# Recognizing a strand edge on YloU

The edge of a β-sheet offers backbone hydrogen bonds that almost any extended chain can accept, so a specific partner must also suit the side chains around it. On the alkaline shock family protein YloU from Mesobacillus foraminis, such an edge lay beside a helix and a loop, in a mixture of greasy and charged surface that a 68-residue minibinder had to complement. Nothing here was measured: all structures and binding effects were computational predictions.

Target sequence: MKEQGIQFGEKELFTAIRAIVIANSKDSEWFILSEGHAGEKIASIARSSFKGDGITVTFCSHEICIKLRIKARPGLTDLISKAKIFQEIIYQDIYHLTGVKTGRIDVTITGVDFR

Starting binder: QEEEEEEEEFEITVTLYNGEYFVTAKPFKPDERGYARAKKLAEVLRAEGYEAEIDRENNRLYLDVREA

Predicted starting complex, target first:
Amino acid sequence: MKEQGIQFGEKELFTAIRAIVIANSKDSEWFILSEGHAGEKIASIARSSFKGDGITVTFCSHEICIKLRIKARPGLTDLISKAKIFQEIIYQDIYHLTGVKTGRIDVTITGVDFR
Amino acid sequence: QEEEEEEEEFEITVTLYNGEYFVTAKPFKPDERGYARAKKLAEVLRAEGYEAEIDRENNRLYLDVREA
């Protein structure tokens, strides 16, 4: 089966990015990856995207775009400011560990409950 | 209780691109519950130092979010 445009270079990058995101999420005192509801477990399709565990990584032309779905731990305040810190850490870790400057990083905070 | 997903929960998206941050919210239905939830989310955003205005457009409620 001929690879659909993803081979060792991109596949390794996907794996690294996913690992970096997961590591940061596990270390987070604020957020938990939203394992998602439907279809989350599926799809590590090697096309120009990866999707799983609330993480979506897409290659668009010359940019890596990352989308994360996360839930804030109960009682968390300053959600946006903390999300910015979370994104910045992820951006910097990816850059330092892979040399890649990402394009967009979208963090979607789901399941927000208000008191 | 997690069986009471009466309505779609709030979703806030923060985008980092080119060193800048953008905040958006999933639009709400322009009904009583939608307005109530949009107001709550706006209050959360304001508590975090953002300006948040509720705009009704195309039968949806949008939050126009800017840094204060």

The binder's first strand paired with target residues I105 to I109, while its helix and second strand approached target I80 and K84. Each candidate was compared with the template, the best design up to that point.

## The paired strand and its surroundings

Together, I12->L, V14->I and L16->R seemed to enhance predicted affinity, and this candidate became the template. All three positions kept their backbone hydrogen bonds. Binder I14 reached target I109 in place of I80, while R16 formed a salt bridge with target E88 and lay against Y91. Arginine's long stem and charged tip plausibly suited that aromatic and acidic patch, although no mutation could be credited alone.

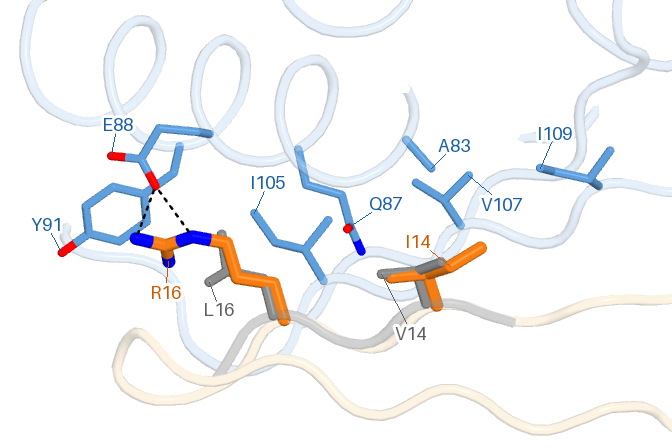
V14->I and L16->R near target Q87, E88, Y91 and I109, with old side chains gray, new ones orange and target residues blue. In every panel, a dashed line is a polar contact in that particular model; some don't hold up in repeat predictions, and the text doesn't count them.

The predicted effect of K40->W, L45->V and R66->K was a reduction in binding, so the template stood. Binder positions 40 and 66 made no lasting target contact before or after. V45 still touched target I80, but binder E48 lost a hydrogen bond to the backbone of target D78. The shorter valine may have supported this corner less well.

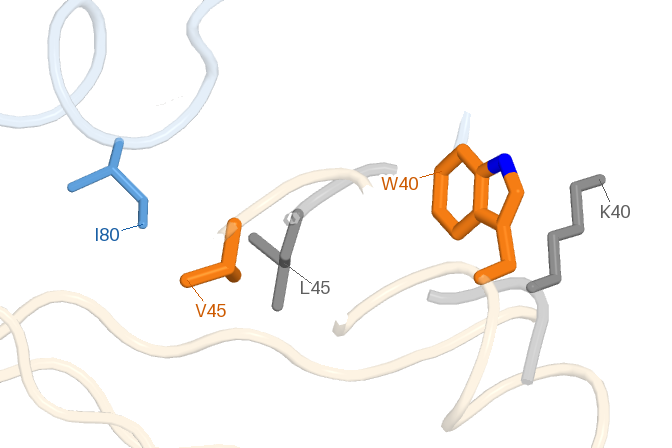
L45->V and K40->W, shown with target I80.

After E6->N, E8->I and K40->W, computed affinity was higher, and all three were carried forward. Binder I8 gave up the glutamate's salt bridges to target R69 and K71, instead meeting F114 and hydrogen bonding to the backbone of V112. W40 now rested on target V112, while N6 only grazed F114. Covering this hydrophobic loop probably helped. Since W40 also appeared in the previous candidate, its value may have depended on its neighbors.

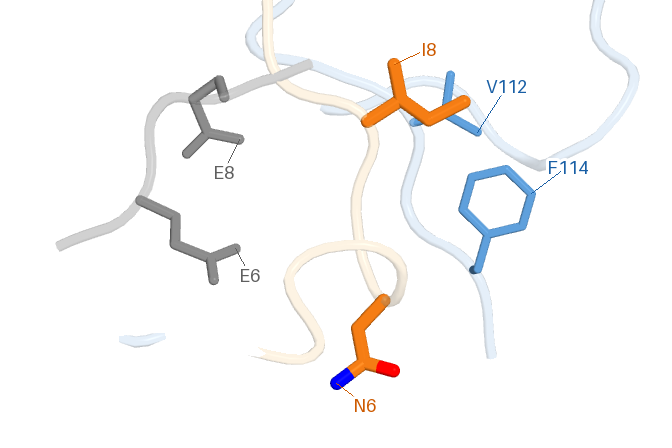
E8->I and E6->N near target V112 and F114, with the old binder laid onto the new pose.

When V23->W was introduced, the modelled complex was tighter, and the tryptophan joined the template. In the binder's second strand, valine had reached only target I80, whereas the broad indole covered both I80 and K84. Binder I14 also regained a contact with target I109 that had lapsed in the previous step. The ring likely exploited the hydrocarbon stem of the lysine as extra packing surface.

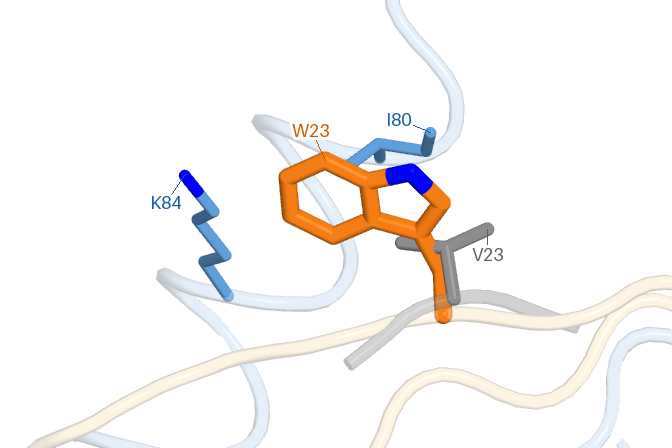
V23->W beside target I80 and K84.

## The amino-terminal loop and the strand beyond it

Predicted binding after E2->W was on par with that of the template, which was retained. Neither residue at this position in the binder's tail held on to the target. Binder E3 gained a contact with target F114, to no evident benefit.

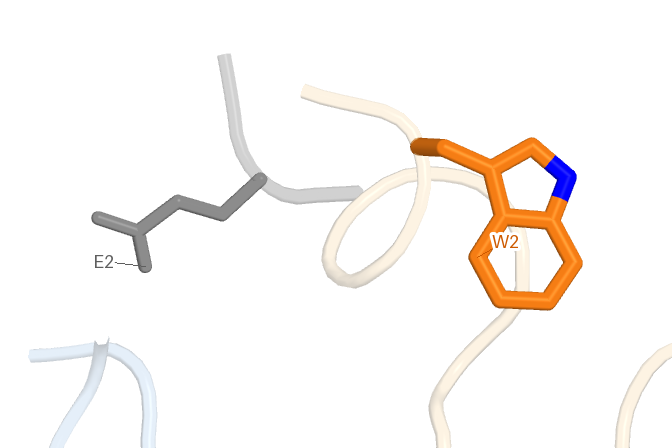
E2->W, with the old binder laid onto the new pose and no target residue close enough to draw.

Evaluating E9->S, F10->L and I14->Y suggested much poorer predicted binding. The strand slipped in register: binder L10 took over the backbone pairing with target I109, and Y14 paired with I105 instead of V107. Binder E11 lost its salt bridge to target R69 and approached the like-charged D106. Tyrosine may have been too large for its original niche, though the loss of F10 could also have contributed.

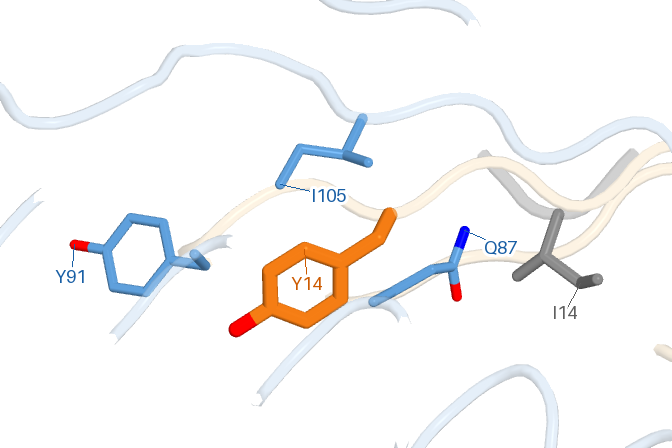
I14->Y near target Q87, Y91 and I105, with the old binder laid onto the new pose.

The combination of R16->K, Y17->F and Y21->Q seemed to diminish predicted affinity sharply. Binder K16 preserved the arginine's contacts, but F17 lacked the hydroxyl that had bonded to target E63. Q21 traded a hydrogen bond with target E88 for bonds to Q87 and the K84 backbone, and binder W23 lost touch with K84. Disturbed packing along the target helix was one possible cause.

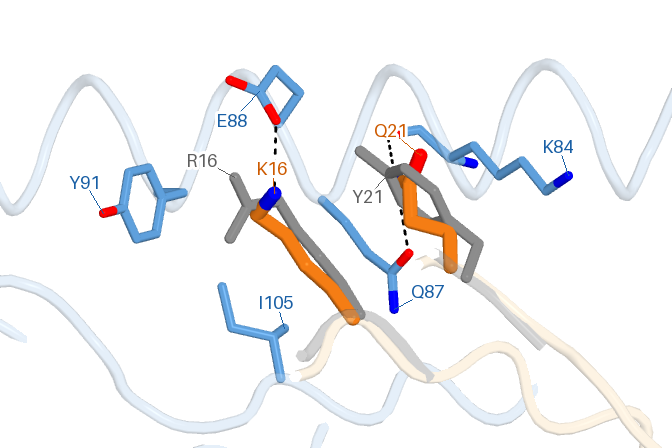
R16->K and Y21->Q near target K84, Q87, E88 and Y91.

The effect of F10->H on computed binding was a large reduction. In the loop leading into the binder's strand, phenylalanine had lain against target I109 and G111. Histidine merely brushed them, and binder I8 let go of target F114. A smaller, more polar ring was apparently a poor substitute on this nonpolar surface.

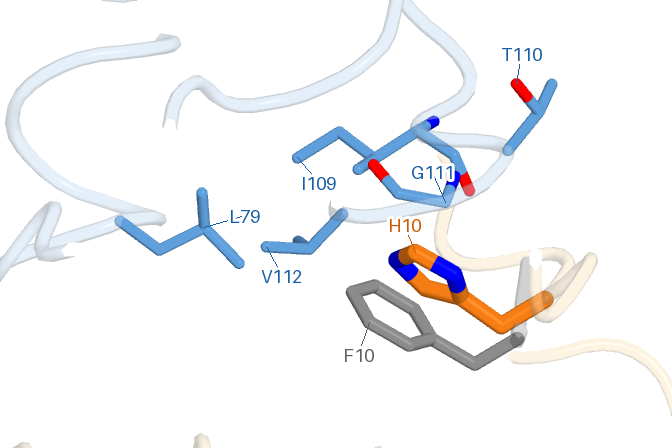
F10->H among target L79, I109, G111 and V112.

After E2->S, E9->S and L12->F, predicted affinity was far lower. Neither serine engaged the target. Binder F12 kept its backbone bond and added contacts with target L79 and I80, but binder I14 parted from target I109, I8 from F114, and Y21 lost its bond to E88. The extra bulk may have pushed neighboring side chains out of place.

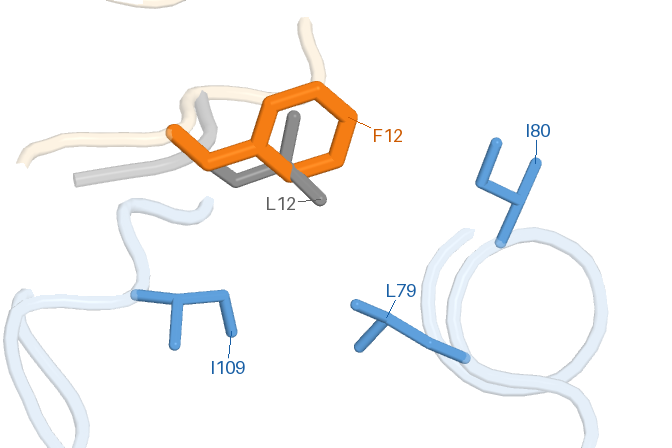
L12->F beside target L79, I80 and I109.

## The target helix and the hydrophobic patch beside it

When E9->Q, E48->R and Y50->E were introduced, the predicted complex was much weaker, and no reliable pose emerged. In the template, binder E48 had hydrogen bonded to the backbone of target L79, I80 and S81, at the start of a helix, where exposed amide groups welcome a carboxylate. Arginine could not play that role, even with acidic target D78 nearby, and glutamate was an unlikely replacement for binder Y50 against target I80. Either change could have explained the loss.

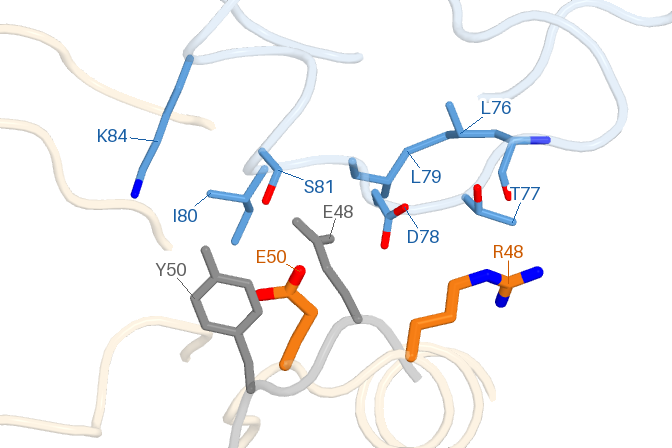
E48->R and Y50->E near target D78, L79, I80 and S81, with the candidate laid onto the template's pose.

Modelled binding after F10->N was far worse than that of the template. The small amide made no persistent target contact, and binder I8, I14 and W23 lost their hold on target F114, I109 and K84, respectively. The phenyl ring had apparently steadied packing well beyond its own position.

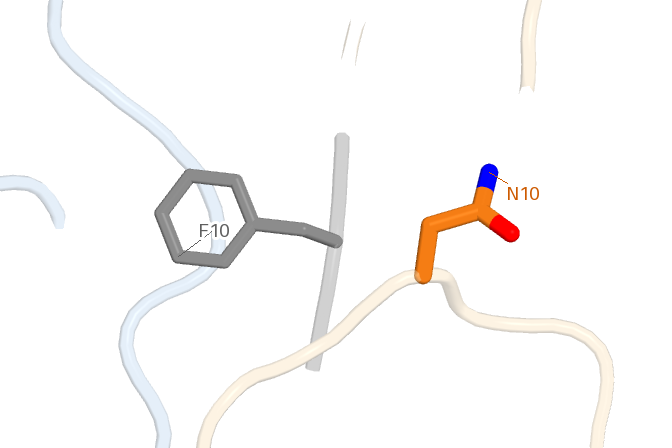
F10->N, with the old binder laid onto the new pose and no target residue within drawing range.

Calculations on E5->I, E11->D and I14->T suggested much poorer binding. Binder I5 reached target V112 and F114, but the shorter D11 lost the salt bridge to target R69. T14 gained a side-chain hydrogen bond with target Q87 while surrendering the packing against A83 and I109. The new contacts evidently did not repay these losses along the strand.

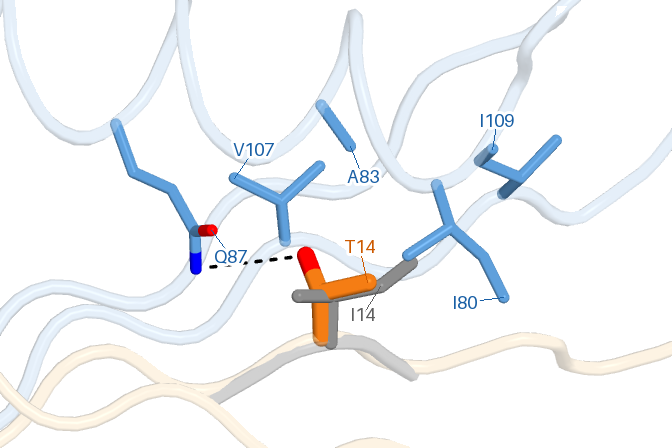
I14->T among target A83, Q87, V107 and I109.

F10->I seemed to lower predicted affinity greatly. Binder I10 made a backbone hydrogen bond with target T110 but lost the ring's contacts with I109 and G111, and binder I14 drew away from target A83. Hydrophobicity alone therefore appeared insufficient; a flat ring probably fitted better over a glycine than a branched chain did.

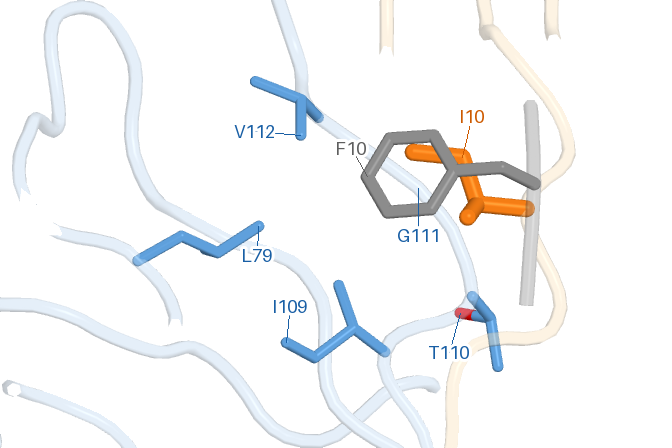
F10->I near target I109, T110 and G111.

The computed effect of E2->W, F10->E and L41->Q was a severe reduction in binding. The pose shifted, with neither W2 nor E10 of the binder holding the target. Binder Q41 bonded to the backbone of target I109, which lost its pairing with binder L12. Replacing two nonpolar side chains with polar ones may have loosened this end of the strand.

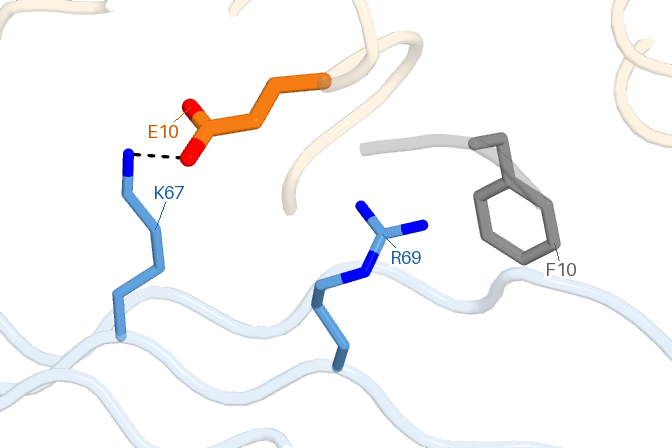
F10->E with target K67 and R69, the old binder laid onto the new pose.

After F10->R, Y17->N and E67->A, expected affinity was much lower, and the binder could not be placed with confidence. Binder E67 had only skimmed target K84, whereas F10 and Y17 had made contacts at opposite ends of the paired strand. The other results at position 10 made the arginine a likely cause, although it was not tested alone.

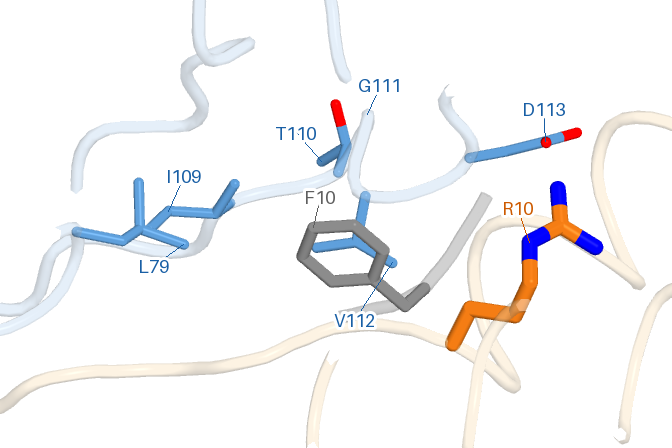
F10->R near target I109, G111, V112 and D113.

## The two faces of the shared sheet

When F22->Y was introduced, the modelled complex was essentially no different, and the template kept its phenylalanine. The added hydroxyl gave this second-strand binder position a hydrogen bond to target R104. Such a bond may have done little more than replace one with water.

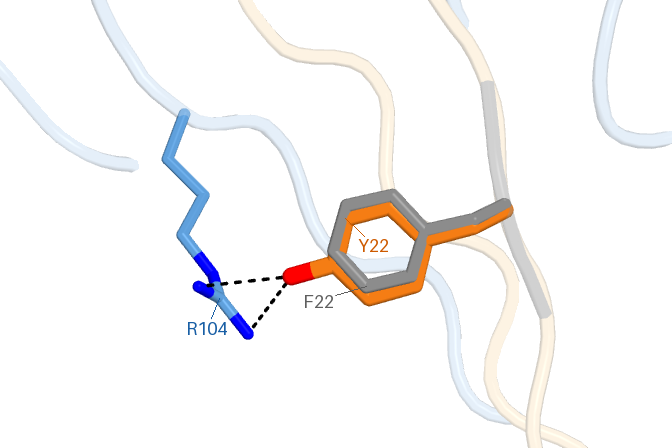
F22->Y beside target R104.

Predicted binding after I14->L was far worse than that of the template. Binder L14 kept the backbone bonds and the contacts with target A83 and Q87, but touched K84 instead of I109. That exchange seemed small for so large a loss. Isoleucine's particular shape and its preference for strands may both have mattered.

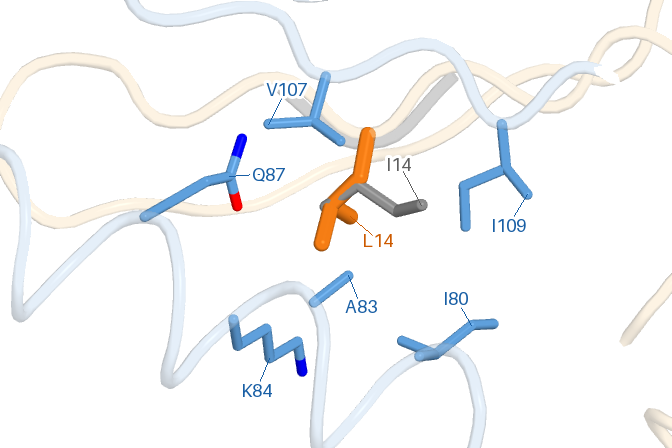
I14->L among target A83, K84, Q87 and I109.

Modelling Y17->R suggested roughly unchanged binding, and the mutation was not adopted. Binder R17 lost the tyrosine's contacts with target E63, G103 and R104 and brought a like charge near R104. The contacts did not explain this tolerance, which implied that the tyrosine contributed less than it appeared to.

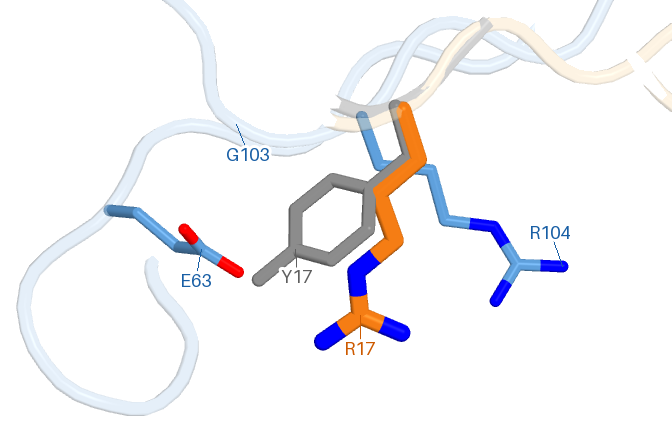
Y17->R near target E63, G103 and R104.

F10->S seemed to cut predicted affinity steeply. Like asparagine, serine left target I109 and G111 without their partner at this position, and binder I8, I14 and W23 again lost contacts. It was presumably too small and polar to fill the space.

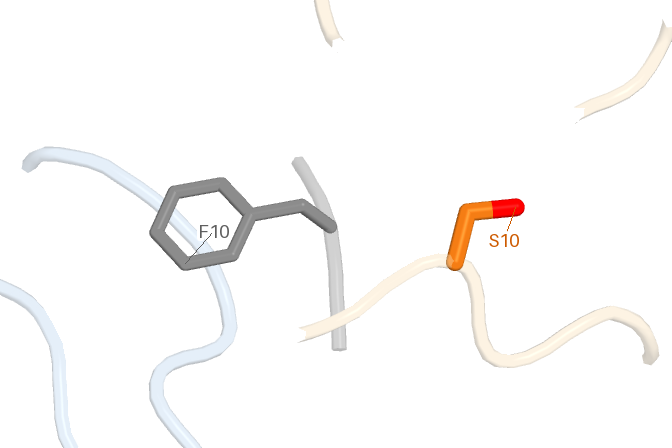
F10->S, with the old binder laid onto the new pose and no target residue near enough to show.

## What the target wants from a binder

The best design overall was the template established by V23->W, which also carried E6->N, E8->I, I12->L, V14->I, L16->R and K40->W. It was predicted to bind far better than the starting binder, through a confidently modelled interface.

Final binder: QEEEENEIEFELTITRYNGEYFWTAKPFKPDERGYARAKWLAEVLRAEGYEAEIDRENNRLYLDVREA

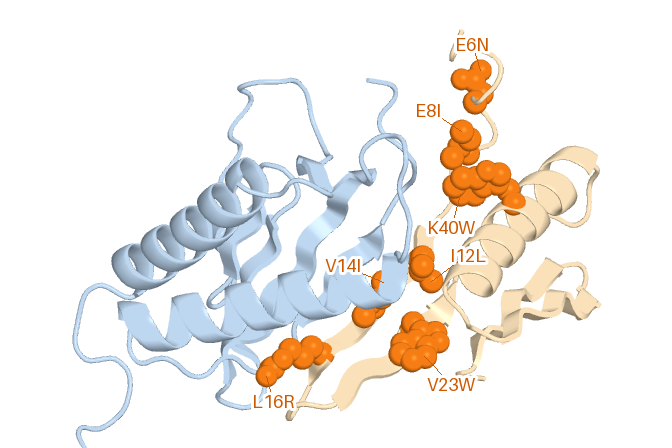
The whole final complex, with the target pale blue, the binder pale orange and side chains that differ from the start as orange spheres.

The predictions favored a binder strand held in register with target I105 to I109 and secured by well-fitted nonpolar side chains. The clearest preferences were phenylalanine at binder position 10, over target I109 and G111, isoleucine at 14, against A83, Q87 and I109, and tryptophan at 23, across I80 and K84.

Evidence from combined mutations was less direct. It favored hydrophobic binder residues at 8 and 40 for the target's V112 and F114 loop, leucine at 12 and 45, and tyrosine at 21 and 50. It also favored binder E11 facing target R69, a long basic side chain at 16 facing E88, and E48 capping the helix that begins at L79.

The predictions argued against replacing binder F10, changing the shape of I14 or making it polar, enlarging L12, or reversing the charge of E48. The substitutions tested alone at binder positions 2, 17 and 22 brought no computed gain.